# Designing a nanobody against an Actinomycetes TrkA domain protein

The target is a TrkA domain protein from Actinomycetes.

Target sequence: MGKGVHIQELPGLGTRYDVDLRSSDGERVSIVVSRDGKRHLYVFTSRSDEPAAVVELTEEQARKIGAVLAGTFFTD

Starting nanobody sequence: QLQLVESGGGLVQAGGSMRLSCAASGSISLAYVGWHRQAPGKQRELVAAIFFGITGYDDSVKGRFTISRDNTKNTVYLQMNSLKVEDTAVYYCARQDSWDTGPTYWGQGTQVTVSS

All structures and binding outcomes described here are computed predictions, not measurements.

## Trial 1: G53T and W99Y

In the starting design, the first parent, G53 in CDR2 only grazes target Y42, while W99 in CDR3 lies against target H6 and D18. With G53T and W99Y, the nanobody is predicted to bind better, and it becomes the parent.

T53 forms a hydrogen bond to target Y42, whereas Y99 finds no lasting contact. Threonine's hydroxyl, which glycine lacks, plausibly explains the gain, although neither mutation is tested alone.

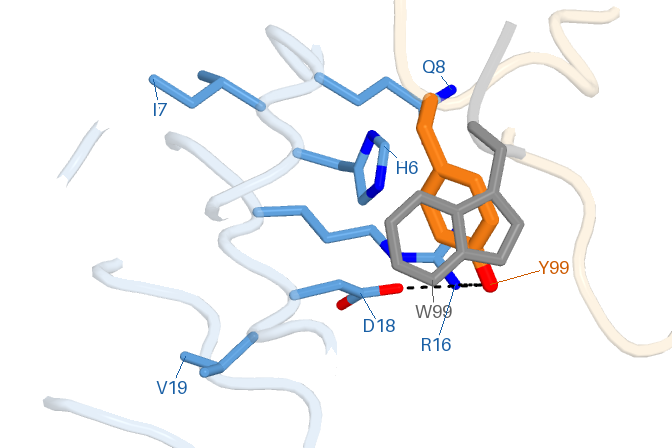
W99Y near target H6, Q8 and D18, with the old side chain in gray, the new one in orange and target residues in blue. Only one of the repeated predictions is pictured each time, with dashes for its possible hydrogen bonds; some don't hold up in repeat predictions, and the text doesn't count them.

## Trial 2: I54V and S98R

I54 in CDR2 rests on target L13, V32, H40 and Y42, and S98 in CDR3 brushes target Q8. Consider I54V with S98R, a pair that improves predicted binding and is carried forward.

The smaller valine keeps all of that packing except with Y42. R98 forms salt bridges with target D18 and D20, makes backbone hydrogen bonds to H6 and Q8, and lies against R16. The two acids probably offset the repulsion between the arginines. Elsewhere, binder T53 adds a backbone hydrogen bond to target Y42, and binder Q96 engages target Q8 and the E9 backbone, so the benefit may be shared.

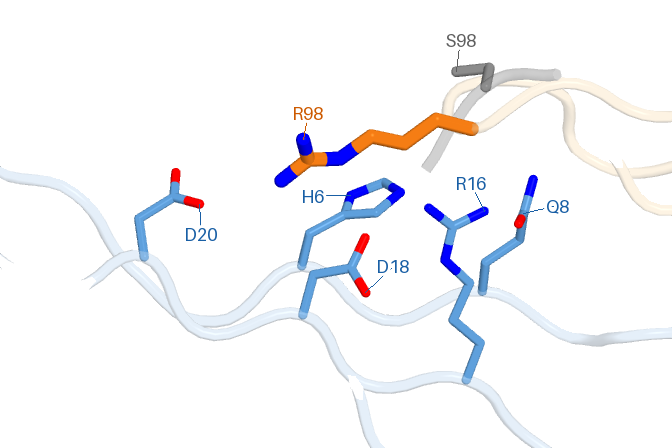
S98R among target H6, Q8, R16, D18 and D20.

## Trial 3: T53R and V54I

Binder T53 hydrogen-bonds to target Y42, and binder V54 sits against target L13, V32 and H40. Set against the parent, T53R with V54I is predicted to underperform, and the pair is dropped.

R53 loses the hydrogen bonds and hardly reaches Y42, while isoleucine has the same partners as valine. This suggests that a short hydroxyl-bearing side chain suits position 53, though the extra bulk at 54 may also matter.

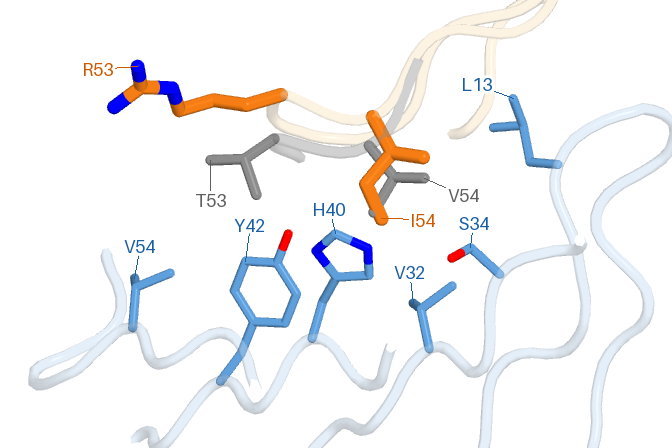
T53R and V54I beside target L13, V32, H40 and Y42.

## Trial 4: S29E and D100N

S29 in CDR1 touches target D49, and D100 in CDR3 makes a backbone hydrogen bond to target Q8. S29E and D100N yield a poorer predicted binder, so the parent stays.

E29 contacts target D49 and E50, placing a negative charge beside an acidic loop that probably repels it. N100 loses its hydrogen bond, and the hold of binder Q96 and R98 on the target strand around Q8 also loosens. Either effect could be responsible.

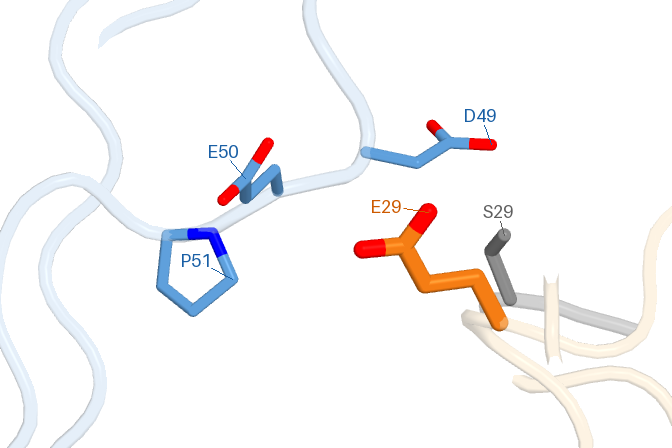
S29E next to target D49, E50 and P51.

## Trial 5: S29V and L30R

In CDR1, S29 and L30 both touch target D49, and L30 also meets target F44. Consider S29V with L30R, which leaves predicted binding about where it was and is not adopted.

V29 still touches D49. R30 forms a salt bridge with that aspartate, but gives up F44 and approaches the positive charge of target R28. These gains and costs may cancel.

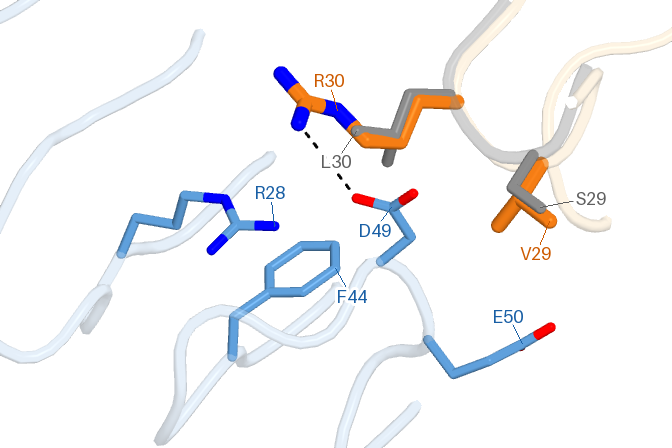
S29V and L30R near target R28, F44, D49 and E50.

## Trial 6: Y32W and R98I

Y32 in CDR1 covers target L10, P11 and L13 and hydrogen-bonds to the P11 backbone, while binder R98 pairs with target D18 and D20. The combination of Y32W and R98I is computed to roughly match the parent, which is retained.

W32 reproduces tyrosine's contacts, as befits another aromatic hydrogen-bond donor. I98 loses the salt bridges but keeps the backbone hydrogen bonds and leans on target H6 and R16. Binder L30 also gains a backbone hydrogen bond to R16. The charge at 98 thus appears replaceable.

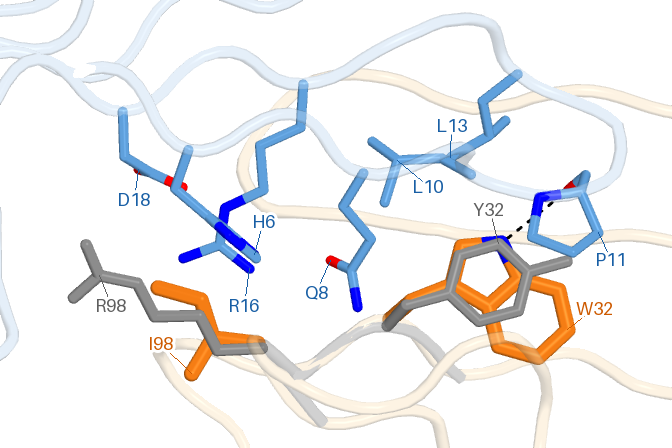
Y32W and R98I with target H6, L10, P11, L13, R16 and D18.

## Trial 7: F52L and T101S

F52 in CDR2 lies against target Y42 and F44, and T101 in CDR3 has no regular partner on the target. F52L and T101S give a better predicted binder, which becomes the parent.

L52 touches only Y42, and S101 remains unengaged. Binder T53 now packs against Y42 and binder L30 gains a backbone hydrogen bond to target R16, although Q96 and R98 in CDR3 lose some contacts. The smaller leucine may let its neighbors settle, but the contacts do not clearly explain the gain.

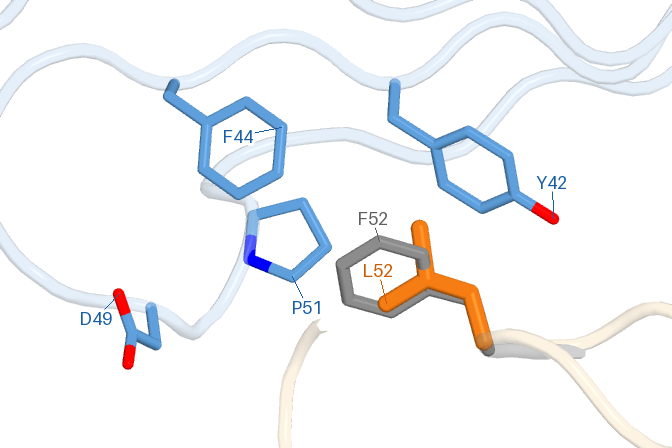
F52L beside target Y42, F44, D49 and P51.

## Trial 8: Y32L and F51H

Binder Y32 spans target L10, P11 and L13, and F51 in CDR2 presses on target L10, R16 and V32. Consider Y32L with F51H, which sharply worsens predicted binding and is discarded.

L32 loses both the packing and the hydrogen bond at P11. H51 hydrogen-bonds to R16 but no longer reaches target V32. The new polar contact apparently cannot make up for thinner coverage of this largely hydrophobic patch.

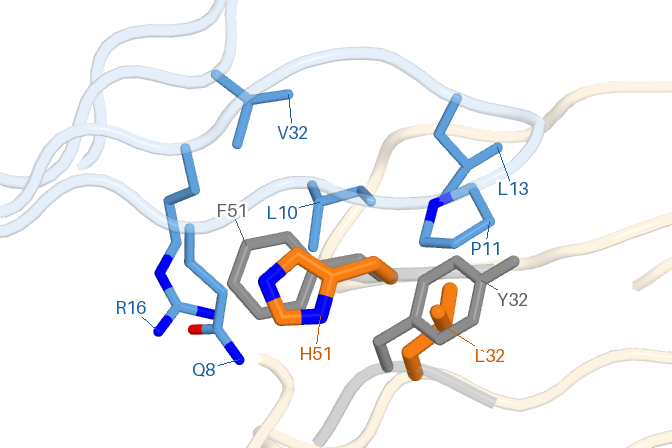
Y32L and F51H facing target L10, P11, L13, R16 and V32.

## Trial 9: Y32L and R98Y

In the parent, Y32 holds the target around P11, and R98 bridges to target D18 and D20. Against that design, Y32L with R98Y is predicted to fall short and is not kept.

L32 again lets go of P11. Y98 exchanges the salt bridges for packing against target H6, R16 and D18 and backbone hydrogen bonds to H6 and Q8. The loss is milder than in trial 8, which shares Y32L, suggesting that F51H is harder to accommodate than R98Y.

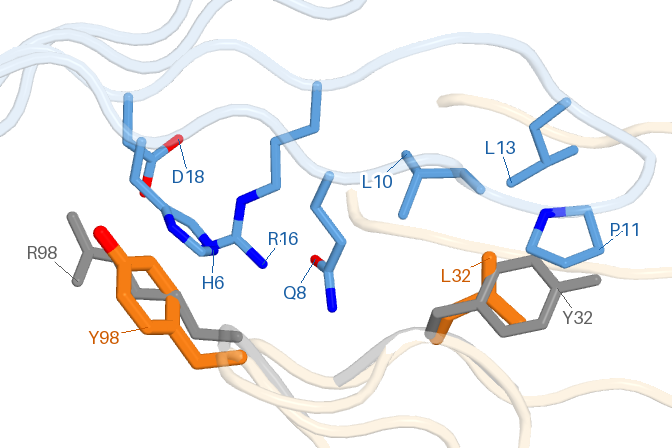
Y32L and R98Y near target H6, L10, P11, L13, R16 and D18.

## Trial 10: Y32V and V54L

Binder Y32 and V54 share target L13, with the first also touching target L10 and P11 and the second target V32 and H40. With Y32V and V54L, the nanobody is expected to be a far poorer binder, and the parent stands.

Valine at 32 reaches only L10, and L54 retains only target V32 and H40. Neither covers L13 any longer, and the hydrogen bond to P11 is gone. Shape seems to matter here as well as hydrophobicity.

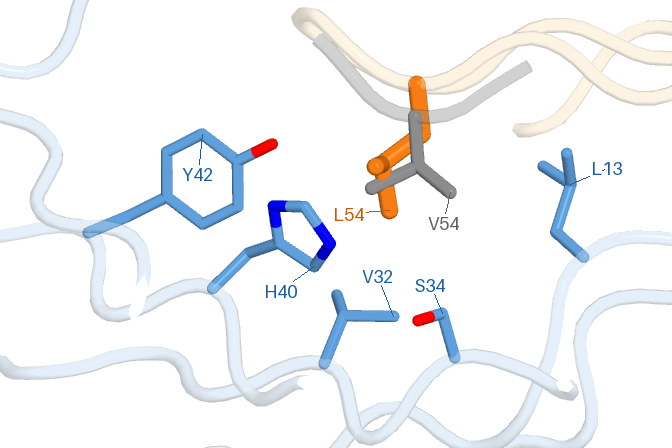
V54L among target L13, V32, H40 and Y42.

## Trial 11: S29N and F51Q

Binder S29 rests on target D49, and binder F51 on target L10, R16 and V32. Consider S29N with F51Q, which greatly weakens modelled binding and is set aside.

N29 keeps its contact. Q51, like histidine before it, gains a hydrogen bond to R16 and loses target V32, and binder L30 again loses its backbone hydrogen bond to R16. The parallel suggests that position 51 needs a large nonpolar side chain, though neither replacement is isolated.

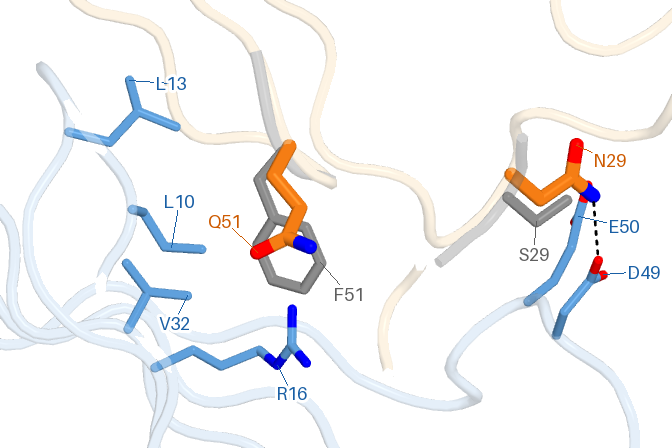
S29N and F51Q with target L10, R16, V32 and D49.

## Trial 12: Y32R and L52D

Binder Y32 lies over target L10, P11 and L13, and binder L52 meets target Y42. The pair Y32R and L52D is predicted to underperform the parent by a wide margin and is rejected.

The variant cannot be placed reliably on the target, so its contacts are unknown. A plausible cause is the cost of stripping water from charged groups at sites of nonpolar packing.

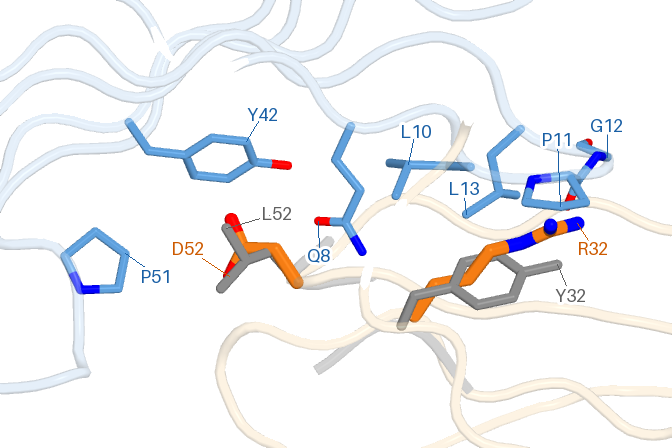
Y32R and L52D, laid onto the parent's pose, near target L10, P11, L13 and Y42.

## Trial 13: Q96V and R98M

In CDR3, Q96 skims target Q8, E9 and P11, while R98 lies on target R16 and pairs with D18 and D20. Q96V and R98M make a poorer predicted binder, leaving the parent in place.

V96 only grazes Q8, and M98 contacts Q8 instead of arginine's partners. Binder L30 also loses its hydrogen bond to R16. Withdrawal from this charged patch may explain the decline, though the loss of glutamine could contribute.

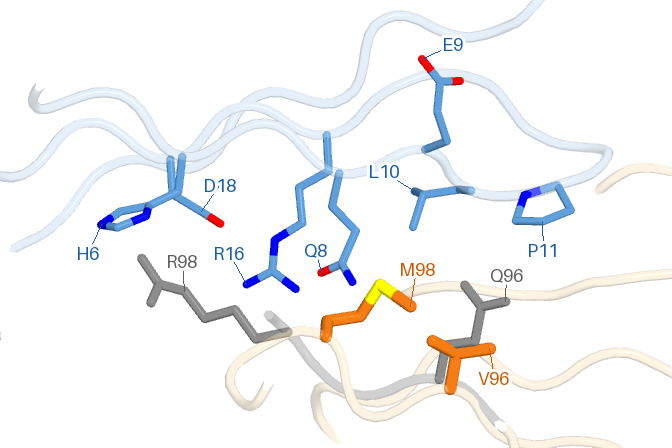
Q96V and R98M near target Q8, E9, P11, R16 and D18.

## Trial 14: A49F and R98H

A49 in CDR2 sits against target L13, and binder R98 engages target R16, D18 and D20. Consider A49F with R98H, which makes predicted binding much worse and is not carried forward.

F49 contacts target G12 and L13, while binder V54 loses touch with target V32, hinting that the bulky ring displaces CDR2. H98 replaces the salt bridges with hydrogen bonds to R16 and D18. Since trial 6 tolerates losing those bridges, crowding at 49 is the likelier cause.

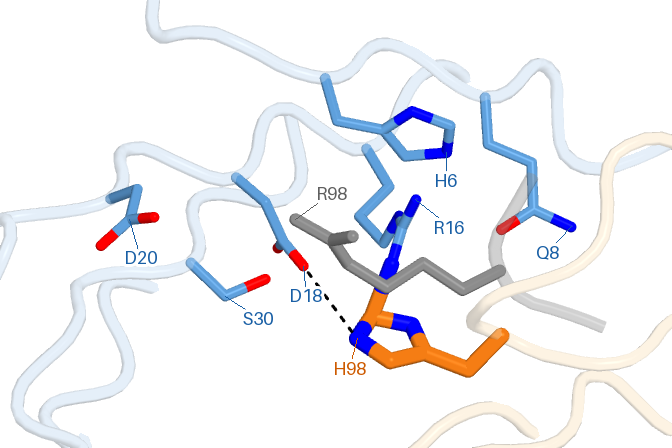
R98H beside target R16, D18 and D20.

## Trial 15: A49L and V54Y

Binder A49 and V54 both touch target L13, and the valine also meets target V32 and H40. Compared with the parent, A49L with V54Y is computed to fare far worse, and it is dropped.

No trustworthy model of the complex emerges. Both mutations enlarge side chains that face the same leucine, so overpacking is a reasonable guess.

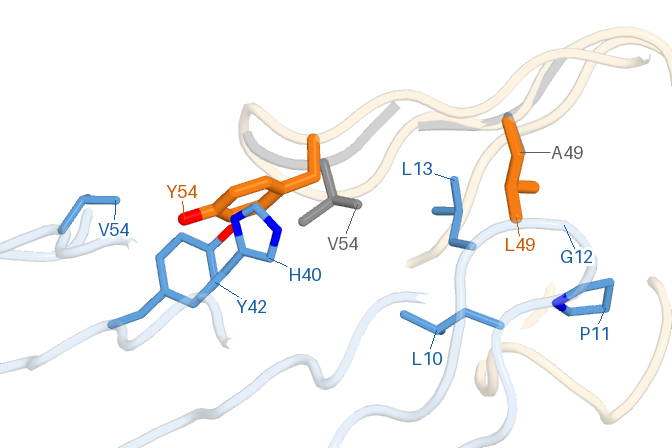
A49L and V54Y, superimposed on the parent's pose, near target G12, L13, H40 and Y42.

## Trial 16: Y32S and D100V

Binder Y32 covers target L10, P11 and L13, whereas binder D100 only brushes target I7. With Y32S and D100V, the nanobody is predicted to bind less well, so the parent is kept.

S32 scarcely reaches the two leucines and makes no hydrogen bond to P11, while V100 remains peripheral. Serine's hydroxyl is probably no substitute for tyrosine's without the ring that supplies reach and packing.

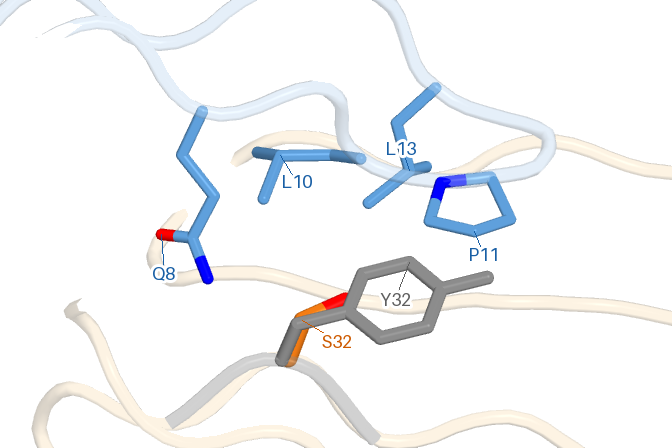
Y32S facing target Q8, L10, P11 and L13.

## Trial 17: R98S and D100Q

Binder R98 forms salt bridges with target D18 and D20 close to R16, and binder D100 grazes target I7. Consider R98S with D100Q, which leaves predicted binding essentially unchanged and does not displace the parent.

S98 hydrogen-bonds to R16, and Q100 has no stable contact. Binder L30 and D97 lose backbone hydrogen bonds to the target. Relief of the repulsion between arginines, together with the new bond, may balance these losses.

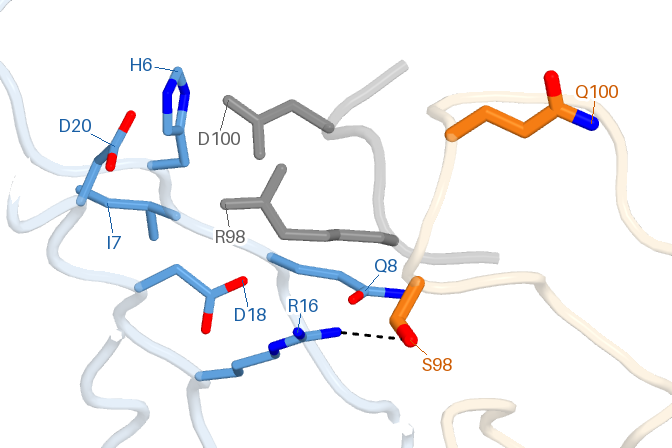
R98S and D100Q near target I7, Q8, R16, D18 and D20.

## Trial 18: G56S and D100I

G56 in CDR2 lightly touches target G12 and L13, and binder D100 is at the edge of target I7. The set G56S and D100I is predicted to trail the parent and is not adopted.

S56 gains a hydrogen bond to the G12 backbone and packs against L13, while I100 makes no persistent contact. These contacts do not explain the decline. Glycine's flexibility may be useful, or an exposed isoleucine may be unfavorable.

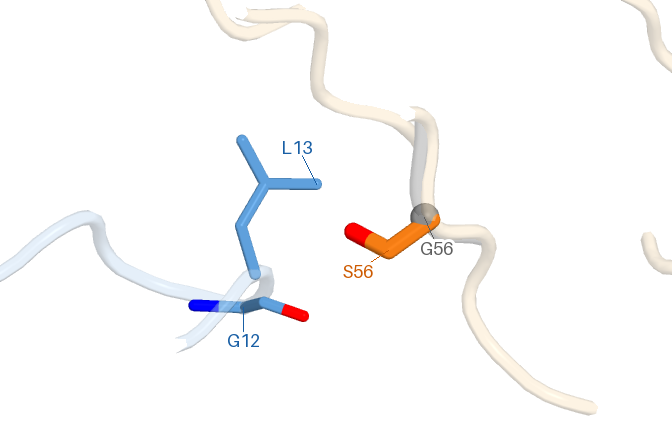
G56S next to target G12 and L13.

## The final design and what the target wants

The best design is that of trial 7, which carries F52L, G53T, I54V, S98R, W99Y and T101S. It is predicted to bind far better than the starting nanobody, and its interface is modelled with confidence.

Final sequence: QLQLVESGGGLVQAGGSMRLSCAASGSISLAYVGWHRQAPGKQRELVAAIFLTVTGYDDSVKGRFTISRDNTKNTVYLQMNSLKVEDTAVYYCARQDRYDSGPTYWGQGTQVTVSS

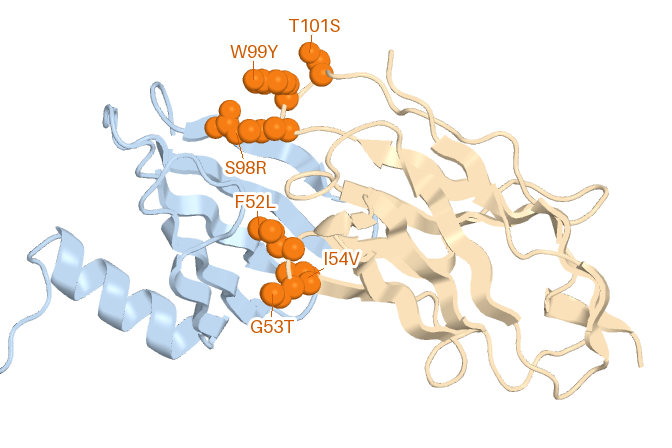
The final complex, with the target in pale blue, the binder in pale orange and the side chains that differ from the start as orange spheres.

Because the mutations come in pairs, preferences at single positions are inferences. The predictions chiefly favor a close nonpolar fit over target L10, P11, L13 and V32. In the binder, that means an aromatic hydrogen-bond donor at 32 (tyrosine or tryptophan), phenylalanine at 51, and compact side chains at 49 and 54, namely alanine and valine. Beside this core, binder L52 and T53 supply packing and hydrogen bonds to target Y42, while binder S29 and L30 meet target D49.

Binder position 98 is more permissive. Arginine pairs with target D18 and D20, but variants with isoleucine or serine, both still in contact with target R16, are predicted to do about as well.

The predictions disfavor nonaromatic residues at 32, polar residues at 51, added bulk at 49 or 54, arginine at 53, and probably negative charge at 29 or 52. They give little reason to trade packing in the core for an extra hydrogen bond.